Nanobody variants against a bacterial DUF3303 protein

The target was a bacterial DUF3303 domain-containing protein.

Target sequence: MLMIWHMEHRHTGETCFSGDEAKKALWDQAIESAKENGVTVLQFLVNASAHRFFFVIEAPDYDSIEETFGRCKTLGELEITPVRNW

Starting nanobody, numbered sequentially along the chain: EVQLVESGGGLVQPGGSLRLSCAASGYTSSILLTGWYRQAPGKGREFVAAIVGDTFTGYADSVKGRFTISRDNSKNTVYLQMNSLRAEDTAVYYCAALLYDSPGQYYWGQGTQVTVSS

Predicted complex (target, then binder):
Amino acid sequence: MLMIWHMEHRHTGETCFSGDEAKKALWDQAIESAKENGVTVLQFLVNASAHRFFFVIEAPDYDSIEETFGRCKTLGELEITPVRNW
Amino acid sequence: EVQLVESGGGLVQPGGSLRLSCAASGYTSSILLTGWYRQAPGKGREFVAAIVGDTFTGYADSVKGRFTISRDNSKNTVYLQMNSLRAEDTAVYYCAALLYDSPGQYYWGQGTQVTVSS
């Protein structure tokens, strides 16, 4: 049974990687690996001025999300919250 | 902790090729990505190429199609094959690694000089 999750990534101005192509590639690789882990990215939105990424994702469990995105914790915080449609 | 040692730099004519190596030692199992950056005199450090894991690669537009990054896990070594070299490729080339357990902080090698000149 697939569940819906909200995932927020947060970093700071001091840790911002917007000018760092290699760190961005770590995020790109994580996103590309999602379907192999049963994870579908439904929405990916960025607020660059607030240093935040917002994801709406489908995934079977928390472990599949961690397998996909957990490595990105070296670039900032992840907050993963189960959600549902209104 | 990891240590990175670059090698393979030198003097080469325009149109020539060089292969740079970045040998990693220490706690290498925690490396998430390895990248190459370069710095010409009087300029900031510029991204060249990165490899994430074994095969996911990215390149700066200025080197795409001419440079290839690759990895040999049996030797803990990342390579930068540089073909069709131009004068504007002249720089000190630095290897950098991002580790799982070092939040956002690169480990850097000491650099290797590449000079493209007649």

Every structure and binding outcome described here was computed, and none was measured.

The first variant was S30G/L99D/Y100E. In the binder's CDR3, Leu99 had a backbone hydrogen bond with target Thr74 and Tyr100 hydrogen-bonded to target Lys73, while Ser30 in CDR1 had no lasting contact. Predicted binding was essentially unchanged, so the starting sequence remained the working design. Both bonds disappeared, as did binder Leu98's contact with target Lys23, suggesting that these interactions were dispensable or their loss was offset.

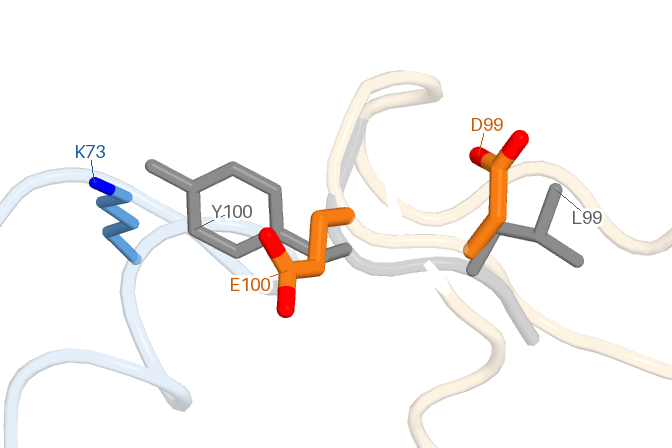
Y100E and L99D near target Lys73, with old side chains gray, new ones orange and target residues blue. Dashes in these pictures mark polar contacts in a single prediction; the discussion ignores those that don't recur across predictions.

L32A/Y100D/Y106D replaced Tyr100 along with CDR1's Leu32, which lay against target Leu26, Arg71 and Thr74, and CDR3's Tyr106, which hydrogen-bonded to target Asp20 and rested on Asp20 and Lys23. Computed binding went down. Asp100 and Asp106 formed salt bridges with target Arg71 and Lys23, respectively, but Ala32 reached only Arg71, and binder Ser102 and Gly104 lost backbone hydrogen bonds. The charge pairs apparently could not repay those losses.

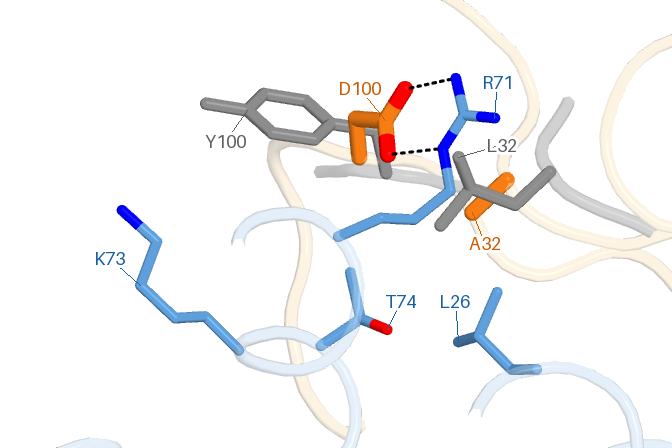
L32A and Y100D with target Leu26, Arg71, Lys73 and Thr74.

L33V/V52A shortened Leu33 in CDR1, which touched target Ala22, and Val52 in CDR2, which touched target Ala25, Leu26 and Gln29. Predicted affinity was lower. The complex could not be modelled reliably, though smaller side chains may have covered this helical surface less well.

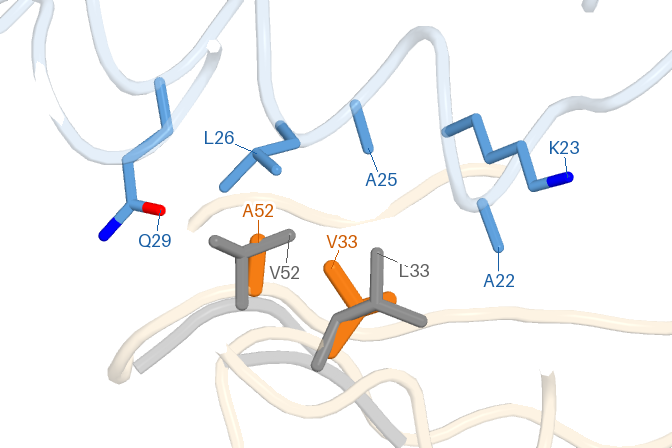
V52A and L33V with target Ala22, Ala25, Leu26 and Gln29.

P103R replaced a CDR3 proline that only grazed target Thr74. Predicted affinity rose, and this became the working design. Binder Arg103 and Tyr100 gained backbone hydrogen bonds with Thr74, while Ser102 lost its own. No salt bridge appeared, so the benefit may have come from removing proline, which restricts the backbone and lacks an amide hydrogen.

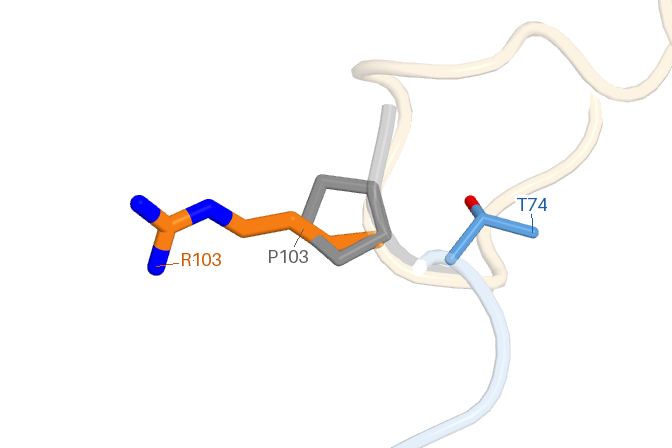
P103R beside target Thr74.

L32Y/L98G/Y106F enlarged Leu32, removed the Leu98 side chain that lay on target Lys23 and Thr74, and took the hydroxyl from Tyr106, the partner of target Asp20. Computed binding went down sharply. No dependable binding geometry emerged, leaving crowding, a cavity and a missing hydrogen bond all possible causes.

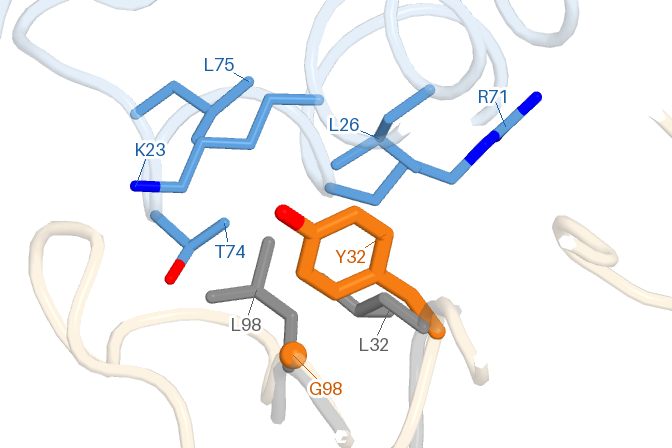
L32Y and L98G laid onto the earlier design's pose, with target Lys23, Leu26, Arg71 and Thr74.

L99G removed the side chain of a residue that met target Thr74 through a backbone hydrogen bond. Predicted binding stayed about level, and the change was not kept. Gly99 preserved the bond, although binder Tyr100 left target Arg71. The leucine side chain seemed to contribute little.

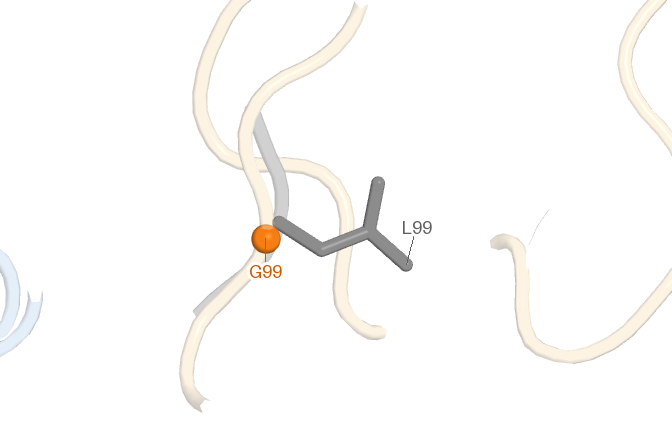
L99G in the binder.

L33Y/Y100L/R103G altered Leu33, next to target Ala22, and Tyr100 and Arg103, both backbone-bonded to target Thr74, with Tyr100 also against target Arg71. Predicted affinity fell steeply, and the binder's placement was uncertain. A bulky ring at 33 or a looser CDR3 could have been responsible.

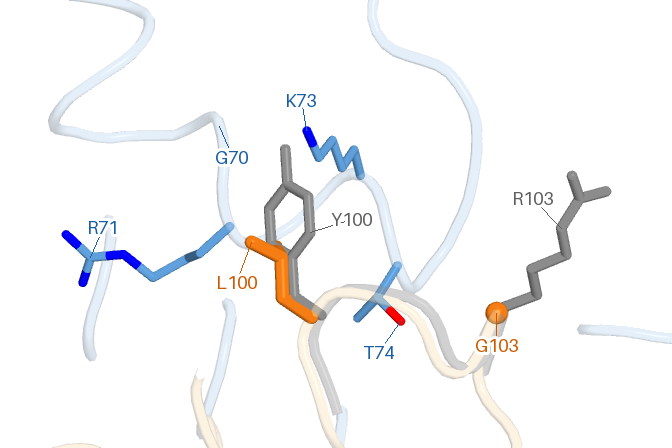
Y100L and R103G with target Gly70, Arg71, Lys73 and Thr74.

Y106H changed only the tyrosine that contacted target Asp20 and Lys23. Predicted binding was greatly reduced. There was no trustworthy model of the new contacts, but the shorter histidine probably could not reproduce tyrosine's combination of ring packing and a hydrogen bond to Asp20.

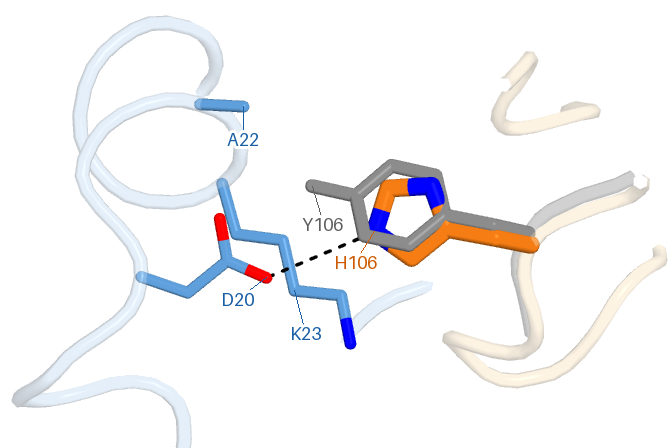
Y106H with target Asp20, Ala22 and Lys23.

L33M/S102R/Y106A replaced that same tyrosine, together with Leu33 on target Ala22 and Ser102, which brushed target Thr74. The variant was far inferior by the score and had no reliable bound arrangement. Losing the tyrosine was a plausible cause given Y106H, although the other changes may have contributed.

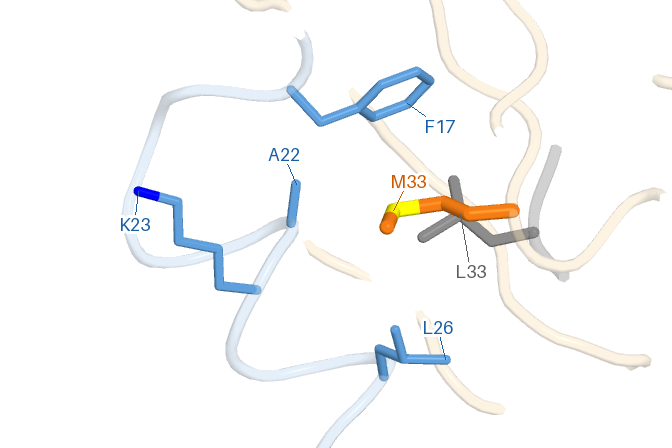
L33M with target Phe17, Ala22, Lys23 and Leu26.

Y100E/R103K exchanged residues that both had backbone hydrogen bonds with target Thr74, the tyrosine also touching target Arg71. Computed binding held roughly steady, and the working design was retained. Both bonds survived while the Arg71 contact went, suggesting that the backbone mattered more here than the side chains.

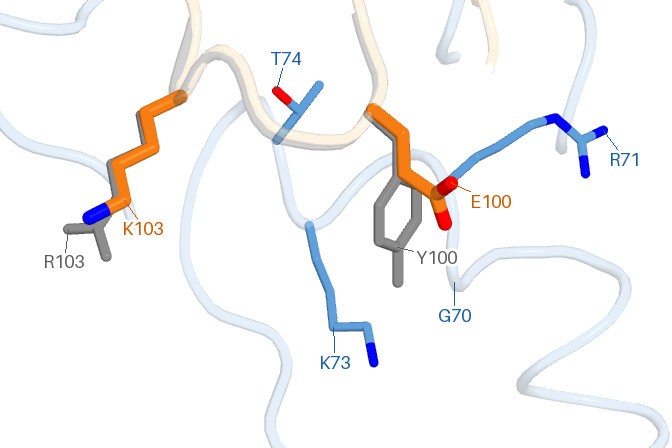
Y100E and R103K with target Gly70, Arg71, Lys73 and Thr74.

L33I/F56N/G104L involved all three binder loops. Leu33 touched target Ala22, Phe56 lay along target Ala25, Asp28, Gln29 and Glu32, and Gly104 had backbone hydrogen bonds with target Lys23 and Thr74. Predicted affinity was much lower, with no credible placement. Asparagine may have given up the ring's broad packing, or leucine may have obstructed the close approach that glycine allowed.

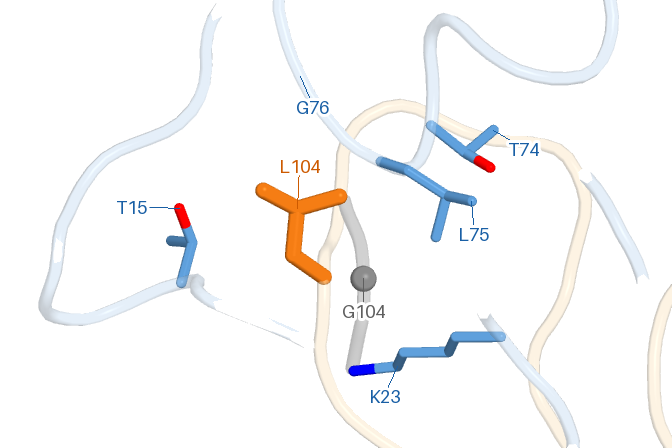
G104L with target Thr15, Lys23, Thr74, Leu75 and Gly76.

V52F/Y100A/R103N put a ring where Val52 met target Ala25, Leu26 and Gln29, and replaced two backbone partners of target Thr74. Computed binding went far down, and the contacts could not be assigned. Since positions 100 and 103 had tolerated other substitutions, crowding at 52 was a reasonable but unproven explanation.

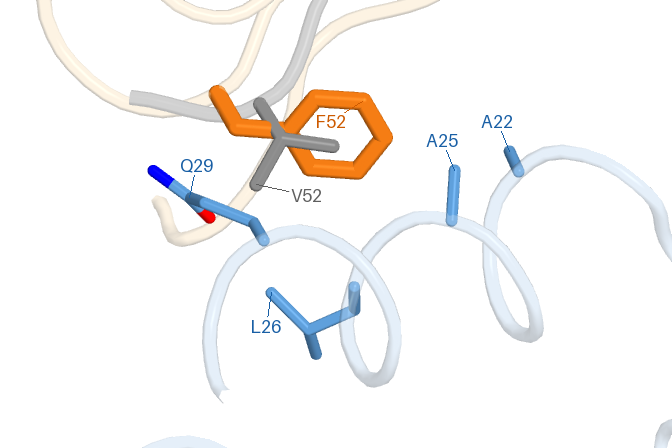
V52F with target Ala22, Ala25, Leu26 and Gln29.

V52T/Y100F introduced a hydroxyl at Val52's helix contact and removed one from Tyr100, by target Arg71 and Thr74. Predicted binding was reduced. Both residues kept their contacts, and Thr52 added a hydrogen bond to target Gln29, so the contacts did not explain the result. Partly burying a polar group may have carried a cost.

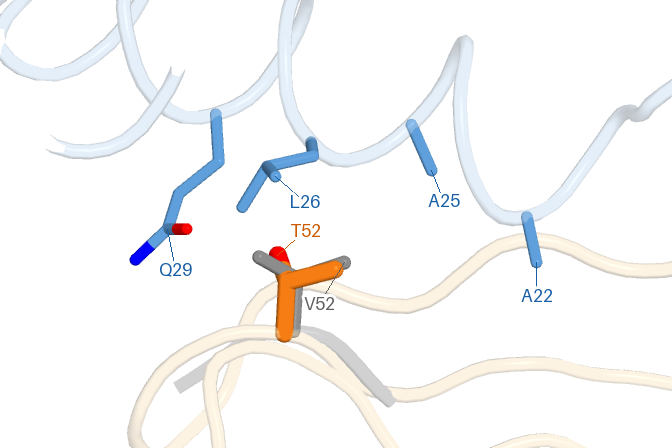
V52T with target Ala22, Ala25, Leu26 and Gln29.

S30G/F56Y/G58R changed Phe56, on the target helix from Ala25 to Glu32, and Ser30 and Gly58, neither of which had a persistent contact. Computed binding went up, and all three changes entered the working design. In CDR2, Tyr56 kept the ring's packing and hydrogen-bonded to target Glu32, while Arg58 lay on target Ala25 and formed salt bridges with Glu21 and Asp28. Gly30 remained unengaged. Complementing the helix's acidic residues probably helped, though no single change could be credited.

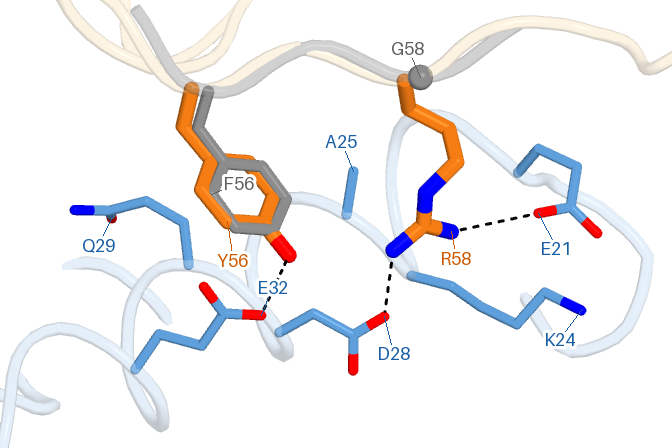
F56Y and G58R with target Glu21, Ala25, Asp28, Gln29 and Glu32.

Y56R replaced the tyrosine spanning target Ala25, Asp28, Gln29 and Glu32. Predicted affinity fell sharply. Arg56 formed a salt bridge with Glu32 but packed only against Gln29, and binder framework Phe47 lost contact with target Ala22. Broad aromatic coverage appeared to be worth more than another charge pair.

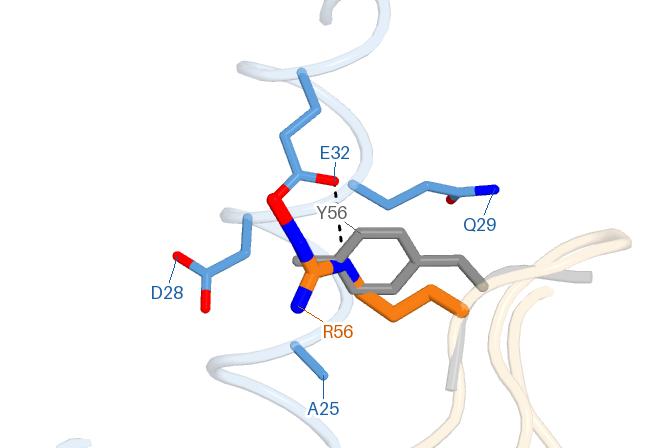
Y56R with target Ala25, Asp28, Gln29 and Glu32.

L99G/Y100K changed neighbours that both had backbone hydrogen bonds with target Thr74, with Tyr100 also resting on target Arg71. Predicted binding was improved, and both changes were carried forward. Gly99 kept its bond, whereas Lys100 merely skimmed Thr74, so the contacts offered no explanation. L99G alone had been neutral in an earlier background, which hinted at a role for the lysine or the combination.

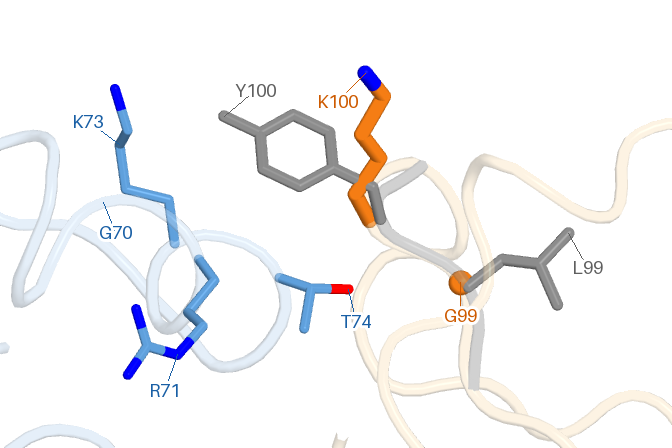
Y100K and L99G with target Gly70, Arg71, Lys73 and Thr74.

L32Y/R103Y replaced Leu32, against target Leu26, Arg71 and Thr74, and Arg103, backbone-bonded to Thr74. The variant was inferior by the score and was set aside. Tyr103 kept the bond, but Tyr32 no longer reached Leu26. Binder Leu33 picked up that contact, and binder Arg58 added packing against target Glu21. Leucine may have fitted position 32 better, although the two changes were not separated.

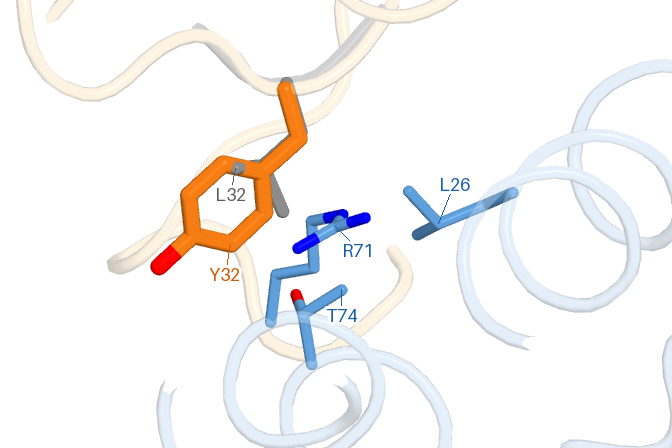
L32Y with target Leu26, Arg71 and Thr74.

The best design overall carried S30G/F56Y/G58R/L99G/Y100K/P103R. Its predicted affinity was much higher than that of the start, and its interface was modelled with confidence.

Final sequence: EVQLVESGGGLVQPGGSLRLSCAASGYTSGILLTGWYRQAPGKGREFVAAIVGDTYTRYADSVKGRFTISRDNSKNTVYLQMNSLRAEDTAVYYCAALGKDSRGQYYWGQGTQVTVSS

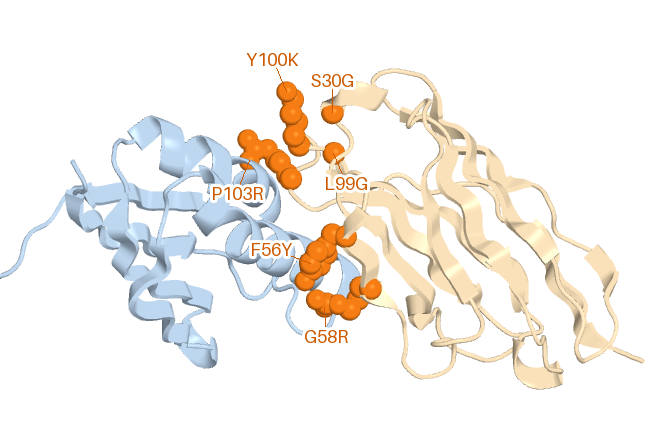
The final complex, with the target pale blue, the binder pale orange and side chains that differ from the start as orange spheres.

Taken together, the predictions favored a binder that covered the target helix around Ala22, Ala25 and Leu26 with nonpolar side chains and met the surrounding acids with hydrogen-bond donors or positive charge. Binder Leu32, Leu33 and Val52 supplied medium-sized aliphatic packing, supported by Phe47 and Ala50. Every variant altering one of those three lost predicted affinity, though always alongside other changes. The clearest single-change evidence supported an aromatic ring at 56 and tyrosine at 106, which shared target Asp20 with framework Tyr37. Arg58, facing target Glu21 and Asp28, was favored in combination with Tyr56.

Around target Thr74, the predictions favored backbone hydrogen bonds from CDR3, with Leu98 and Gly104 retained and arginine or lysine in place of proline at 103. Binder positions 99 and 100 accepted varied side chains. The models argued against resizing the aliphatic contacts, making position 52 polar, or trading aromatic packing at 56 or 106 for a salt bridge.